# Minibinder substitutions against ZraP from Halomonas beimenensis

Target, signaling pathway modulator ZraP: MGPGMMGGYGPGPEYGFWSLLNDDQREQARTLMQDFRDDQYERGGEMMALQRQLMALIHAEGDIDTDAVADTQARLAELQRQIWQEHRRLHRSLFELLDEEQRRRLSPQAEE

Starting binder: MKKKITRKELKKQVLANFKKYVKNYIKPFGSAYLELGDPEERKEVLKEAYEFFKESYDEQANL

The two are predicted to dock like this:
Amino acid sequence: MGPGMMGGYGPGPEYGFWSLLNDDQREQARTLMQDFRDDQYERGGEMMALQRQLMALIHAEGDIDTDAVADTQARLAELQRQIWQEHRRLHRSLFELLDEEQRRRLSPQAEE
Amino acid sequence: MKKKITRKELKKQVLANFKKYVKNYIKPFGSAYLELGDPEERKEVLKEAYEFFKESYDEQANL
Repeated sequence: MGPGMMGGYGPGPEYGFWSLLNDDQREQARTLMQDFRDDQYERGGEMMALQRQLMALIHAEGDIDTDAVADTQARLAELQRQIWQEHRRLHRSLFELLDEEQRRRLSPQAEE
Repeated sequence: MKKKITRKELKKQVLANFKKYVKNYIKPFGSAYLELGDPEERKEVLKEAYEFFKESYDEQANL
């Protein structure tokens, strides 16, 4: 067994997906990541607002409004699906930056 | 359901769920950066995200 594992993957741009990108692609990837970060920041704000709403319902005087609690919990669950879908979309967009040669480098069969 | 959830049990459930939601929120975000971004930037982003939500969790737990 040779050193085919590339000896430990260290941190840094010389390894992994980032190392495949040329400078123009890295600039595009940074834009995609920033857009994703902005979206996720908004998701975080929405999550915090719904969580605060739940805490207010718990601490409200009188009987717990169970319908409002269930509705707010359902909204939080839907938000989790949205977060996951946005992550998948980012991943797809980043891989779409690669040209055919770069995609072949990700495959063991890319020796041409 | 026939049994009524107590306010204390509901708070415990809601906080446990929040902890899971924060983990799910942070983990995919940090994973994308870890695979695709500068390692130093990844560390800073993950640290900032964790600290942001930790303050909120601690405040809620003390209500």

Every structure and binding outcome below came from computation, not experiment.

## Around target Ile58 and Gln73

In round 1, making Gln13Arg + Leu63Ile lowered predicted binding, so the starting design remained the incumbent. Gln13, in the binder's first helix, had hydrogen-bonded to target Gln73, whereas arginine found no lasting partner. At the binder's C-terminus, isoleucine kept leucine's contact with target His59 but lost Met55. Either loss could have mattered.

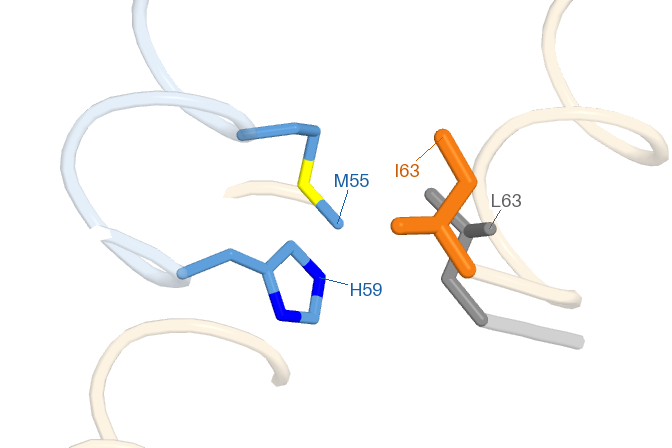
Leu63Ile near target Met55 and His59, with the old side chain gray, the new one orange and target residues blue, as in all close-ups. Only one of the repeated predictions is pictured each time, with dashes for its possible hydrogen bonds; the text follows the consensus of the predictions, so the two can differ.

For round 2's Val14Glu + Tyr50Lys variant, predicted binding stayed about the same, and the incumbent stood. Glutamate kept valine's contacts with target Leu54 and Ile58, adding a hydrogen bond to Gln73 and a backbone-mediated one with Gln51. Binder Gln13 lost its own bond to target Gln73, perhaps offsetting the gain. Binder position 50 had no stable target contact in either form.

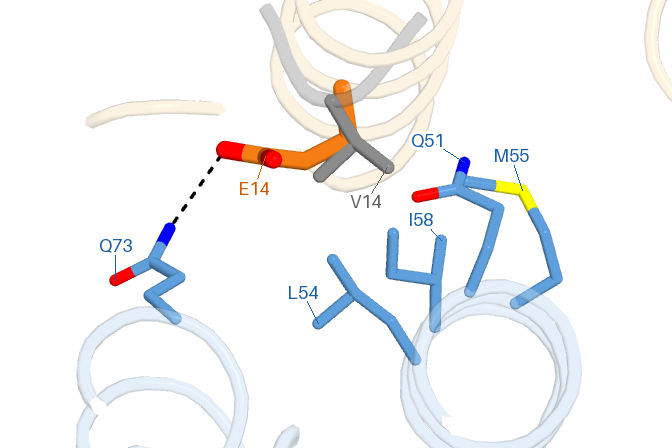
Val14Glu among target Gln51, Leu54, Met55, Ile58 and Gln73.

## The Phe17 patch and central surface of the target

As far as predicted binding went, round 3's Tyr21Asn + Glu35Leu + Leu36Ala was beneficial, and it became the incumbent. At the end of the binder's first helix, Glu35 had only grazed target Phe17 and His91. Leucine settled against both, plausibly suiting these rings better than a carboxylate. In the adjoining loop, alanine still reached target Phe17, Met33 and Leu94. Asn21 largely gave up tyrosine's contacts with target Leu76 and Gln80. No substitution could be credited alone.

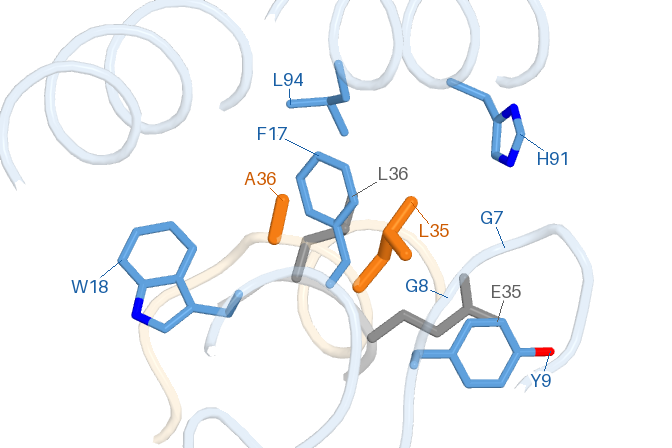
Leu36Ala and Glu35Leu near target Phe17, Trp18, His91 and Leu94.

Round 4's Phe52Lys was called an improvement in modelled binding and was carried forward. The phenylalanine, in the binder's second helix, had rested on target Met48, while lysine made no persistent contact in this model. Farther off, binder Pro28 gained a backbone hydrogen bond with target His87. Lysine may have suited a partly exposed position, but the local contacts did not explain the gain.

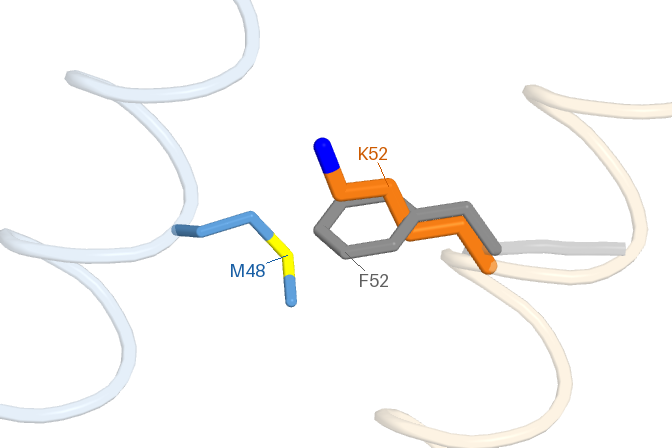
Phe52Lys beside target Met48.

Making Asn21Ile + Val22Ile in round 5 reduced predicted binding, and the pair was dropped. In the incumbent, binder Asn21 touched target Gln80 and shared a backbone hydrogen bond with it. Isoleucine lay against target Met47 and Gln51 instead, and Ile22 lost valine's faint contact with Met47. The binder shifted and its Pro28 left target His87, suggesting that these branched side chains disturbed how the helix sat.

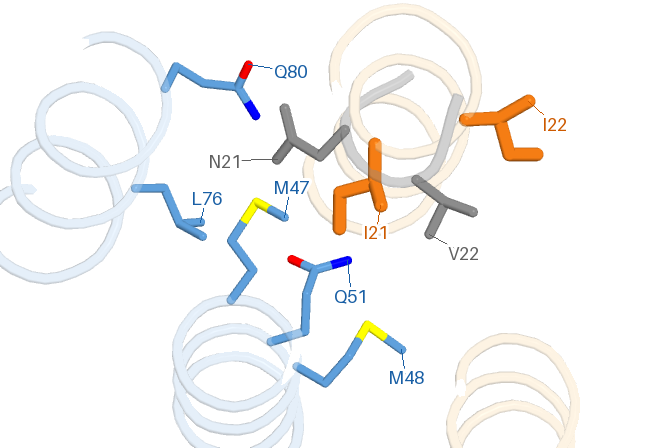
Asn21Ile and Val22Ile near target Met47, Gln51, Leu76 and Gln80.

## The two ends of the binder's first helix

For round 6's Lys11Thr + Val14Leu + Phe53Met variant, computed binding deteriorated, leaving the incumbent in place. The shorter Thr11 hydrogen-bonded to target His59 but no longer reached Ile58. Leu14 retained target Leu54 and Ile58, and Met53, in the second helix, added target Gly44 to Met47 and Met48. Binder Leu10 and Phe18 lost target Val69 and Met48, respectively, so the new contacts may not have repaid the lost nonpolar ones.

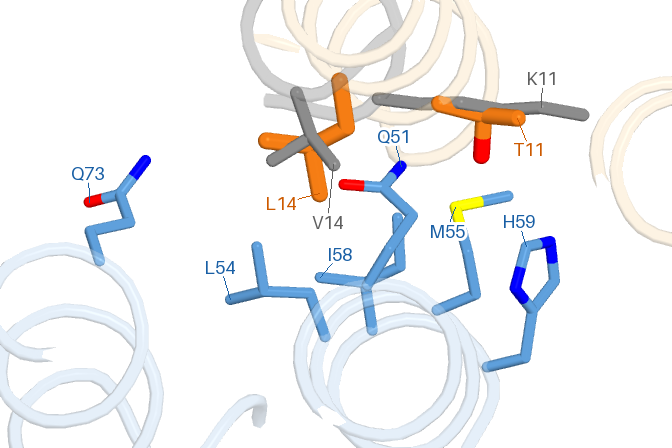
Val14Leu and Lys11Thr near target Gln51, Leu54, Met55, Ile58 and His59.

In terms of predicted binding, round 7's Tyr33Trp + Ala36His was detrimental and was not kept. Binder Ala36 had nestled among target Phe17, Trp18, Met33 and Leu94, of which histidine reached only Phe17. Tryptophan lost tyrosine's contact with target Met33 and merely brushed Phe36. Since position 36 had accommodated leucine and alanine, histidine's polarity or shape was a likelier problem than size alone.

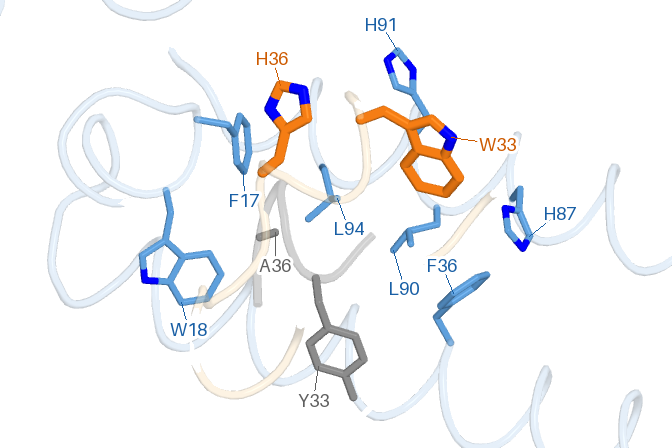
Ala36His and Tyr33Trp near target Phe17, Trp18, Phe36 and Leu94.

Round 8's Leu35Tyr + Gly37Ile was called much weaker in modelled binding and was discarded. Tyrosine kept target Phe17 and His91 but lost leucine's contact with Leu94. In the binder's loop, isoleucine only skimmed target Trp18 and Arg37, as glycine had Met33. Glycine permits backbone angles that isoleucine resists, so loop strain may have contributed.

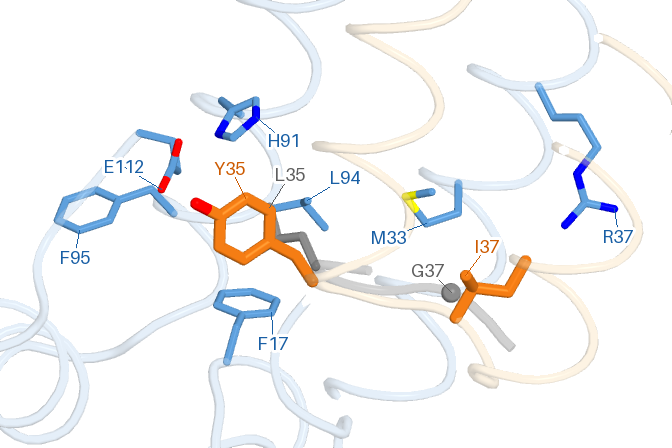
Leu35Tyr and Gly37Ile near target Phe17, Met33, Arg37, His91 and Leu94.

## Around target His87 and Gln51

Making Pro28Val + Ser56Gln in round 9 raised predicted binding, giving a new incumbent. Proline had touched target Trp84 and His87; valine lay against Ile83 and His87, and restored a backbone NH within the first helix. In the second helix, serine had simply touched target Met48, whereas the longer glutamine also hydrogen-bonded to its backbone and reached Arg52. Binder Asn24 and Ser31 gained hydrogen bonds to target Gln80 and His87, respectively. Either substitution, or both, could have been responsible.

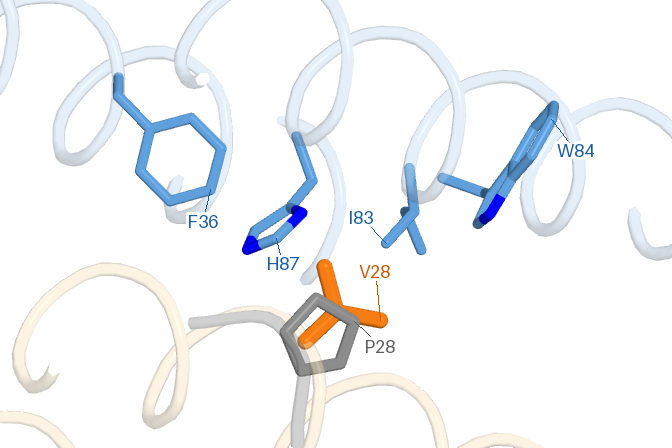
Pro28Val near target Phe36, Ile83, Trp84 and His87.

For round 10's Ser31Asp + Gln60Glu variant, predicted binding persisted roughly unchanged, and the incumbent stayed. Aspartate lost serine's hydrogen bond to target His87. Glutamate, similar in shape to glutamine, kept the hydrogen bond to target Gln51 and the contact with Met55. Binder Ser31's bond therefore seemed dispensable, at least in this pairing.

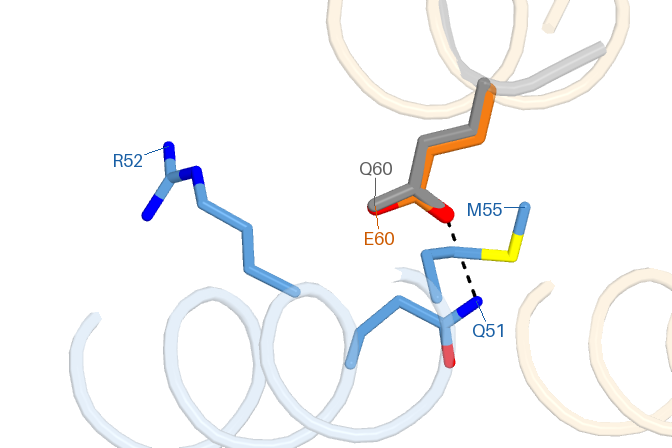
Gln60Glu beside target Gln51, Arg52 and Met55.

As for modelled binding, round 11's Asn24Tyr + Ala32Ser was detrimental and was set aside. Tyrosine traded asparagine's hydrogen bond to target Gln80 for contact with Ile83. Serine kept target Phe36 and gained a backbone hydrogen bond with Arg37, but lost Met33. Binder Leu35 also left target His91 and Leu94, hinting that a hydroxyl at position 32 unsettled this largely nonpolar area.

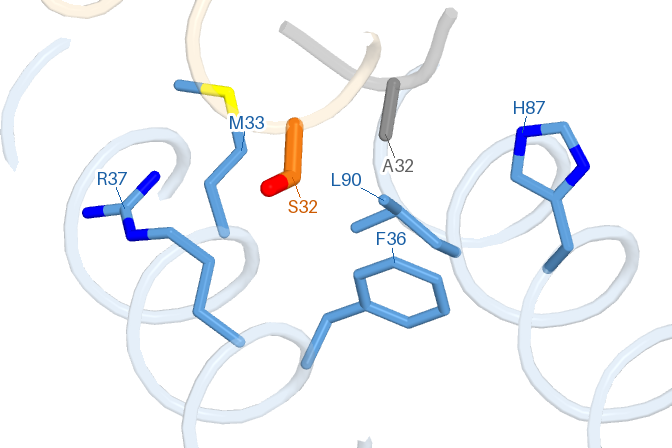
Ala32Ser near target Met33, Phe36, Arg37, His87 and Leu90.

Round 12's Phe18Ile + Pro39Lys was called far weaker in predicted binding and was rejected. Isoleucine kept target Gln51 and added Met55, but binder Gln60 lost its hydrogen bond to target Gln51. At the start of the second helix, lysine gave up proline's contact with target Pro13. The aromatic ring and the rigid proline may each have helped position the helices.

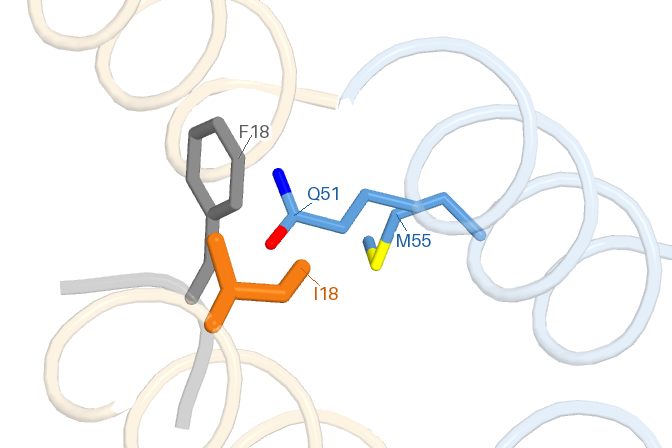
Phe18Ile beside target Gln51 and Met55.

Making Ile5Leu + Ser31Asp + Gln60Glu in round 13 left predicted binding about level, and the incumbent was retained. Binder position 5 made no lasting target contact with either side chain. As in round 10, Asp31 lost the bond to target His87 while Glu60 preserved the one to Gln51.

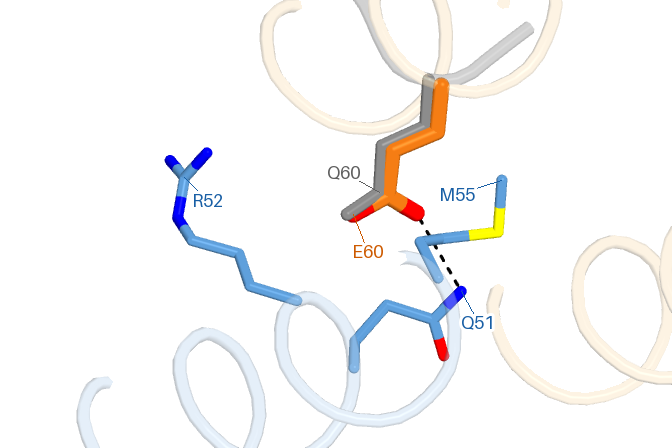
Gln60Glu with target Gln51, Arg52 and Met55.

## The second helix and the surface near target Arg37

For round 14's Glu55Lys variant, computed binding deteriorated sharply, and the incumbent stood. Neither side chain at this second-helix position had stable target contact. Yet binder Asn24 lost its bond to target Gln80, and binder Tyr25 and Leu35 lost target Arg43 and Leu94, respectively. The charge reversal may have upset electrostatics within the binder or with the target, though no direct contact explained the drop.

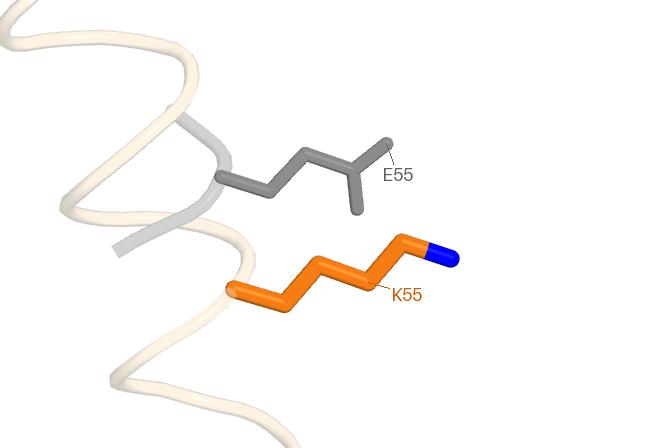
Glu55Lys, with no target residue near enough to draw.

For predicted binding, round 15's Phe18Asn + Gly37Asn was strongly detrimental and was dropped. Asn18 still touched target Gln51, but with much less nonpolar surface than phenylalanine. Asn37 only grazed target Trp18, while its binder neighbors Leu35 and Ala36 lost target Leu94 and Trp18, respectively. Both positions had figured in earlier large declines, though never alone.

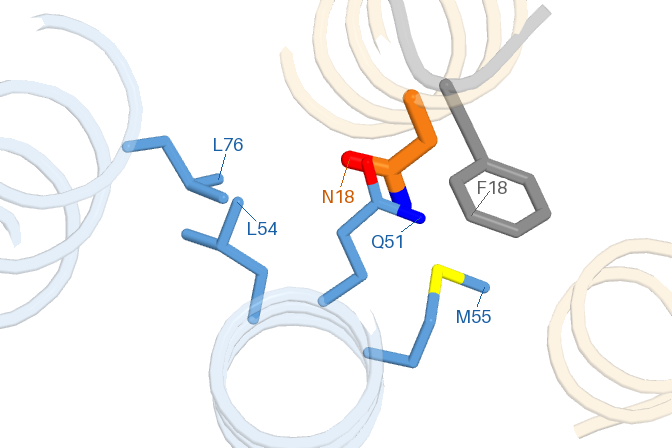
Phe18Asn near target Gln51, Leu54, Met55 and Leu76.

Round 16's Leu10Phe + Phe29Trp + Gln60Ala was called much weaker in modelled binding and was not adopted. Phe10 retained target Ile64 and Val69 but lost Ile58. Trp29 retained target Arg37, Gln40 and Tyr41 but lost Phe36. Alanine could not hydrogen-bond to target Gln51 and hardly reached Met55. The larger rings apparently fitted less well, although the missing bond could also have mattered.

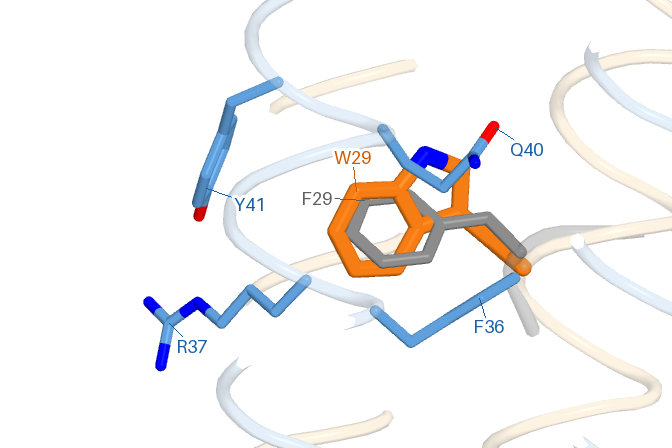
Phe29Trp among target Phe36, Arg37, Gln40 and Tyr41.

Making Phe18Met + Leu34Tyr + Gln60Asp in round 17 cut predicted binding steeply, so the incumbent remained. Met18 touched target Gln51 and Met55, and Tyr34 lost leucine's slight contact with target Pro11 and Gly12. Asp60 formed a salt bridge with target Arg52 but abandoned Gln51 and Met55. Because glutamate had been tolerated there, any cost from aspartate more likely reflected its shorter reach than its charge.

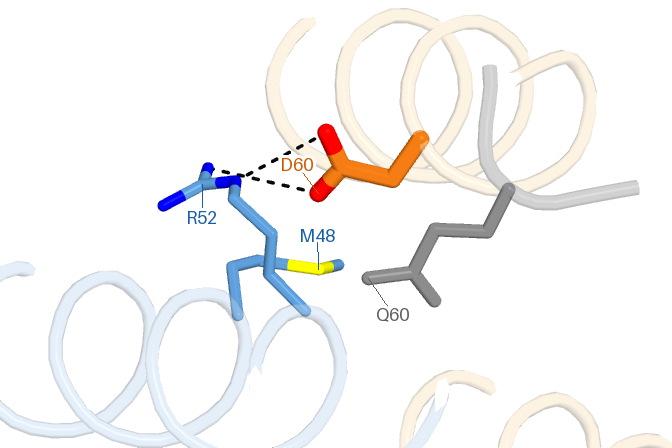
Gln60Asp near target Met48 and Arg52, with the old binder overlaid on the new pose.

For round 18's Phe29Asp + Leu34Glu variant, predicted binding deteriorated, and it was not kept. Aspartate formed a salt bridge with target Arg37 and a hydrogen bond to Gln40, but lost phenylalanine's contacts with Phe36 and Tyr41. Binder Glu41 lost its own bridge to target Arg37, and Glu34 found no partner. Aromatic packing thus seemed to have been surrendered merely to relocate a salt bridge.

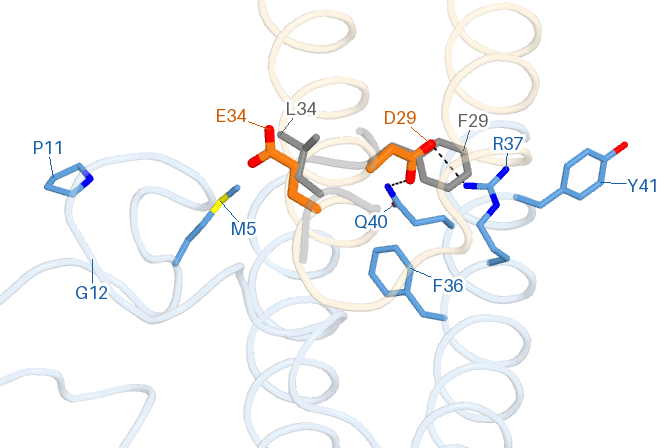
Phe29Asp and Leu34Glu near target Pro11, Gly12, Phe36, Arg37, Gln40 and Tyr41.

## The whole interface

The best design came from round 9 and carried Tyr21Asn + Pro28Val + Glu35Leu + Leu36Ala + Phe52Lys + Ser56Gln. Its predicted binding was far better than the starting design's, and its interface was modelled with confidence.

Final binder: MKKKITRKELKKQVLANFKKNVKNYIKVFGSAYLLAGDPEERKEVLKEAYEKFKEQYDEQANL

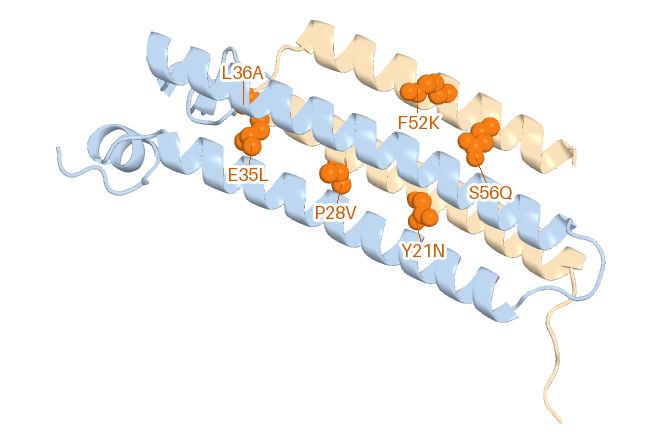
The final complex, with the target pale blue, the binder pale orange and side chains that differ from the start as orange spheres.

The predictions favored a long first helix with well-fitted nonpolar side chains. At one end, binder Leu10 and Val14 covered target Leu54, Ile58, Ile64 and Val69, while binder Arg7, never varied, hydrogen-bonded to the target backbone. In the middle, binder Phe18 met target Gln51, Tyr25 lay across target Gln40 and Met47, Val28 met target Ile83 and His87, and Phe29 spanned target Phe36 and Tyr41. At the other end, aliphatic residues at binder positions 32, 35 and 36 suited the patch around target Met33 and Leu94.

Among polar contacts, the models favored binder Asn24 against target Gln80, Gln56 against the backbone of target Met48, and glutamine or glutamate at position 60 reaching target Gln51. They also favored lysine over phenylalanine at binder position 52.

The predictions argued against Glu55Lys, despite its lack of direct contact. Less certainly, because these changes came in combinations, they disfavored replacing binder Phe18 or Gly37, putting larger rings at positions 10, 29, 33 or 35, shortening position 60, and trading nonpolar contact for a new salt bridge.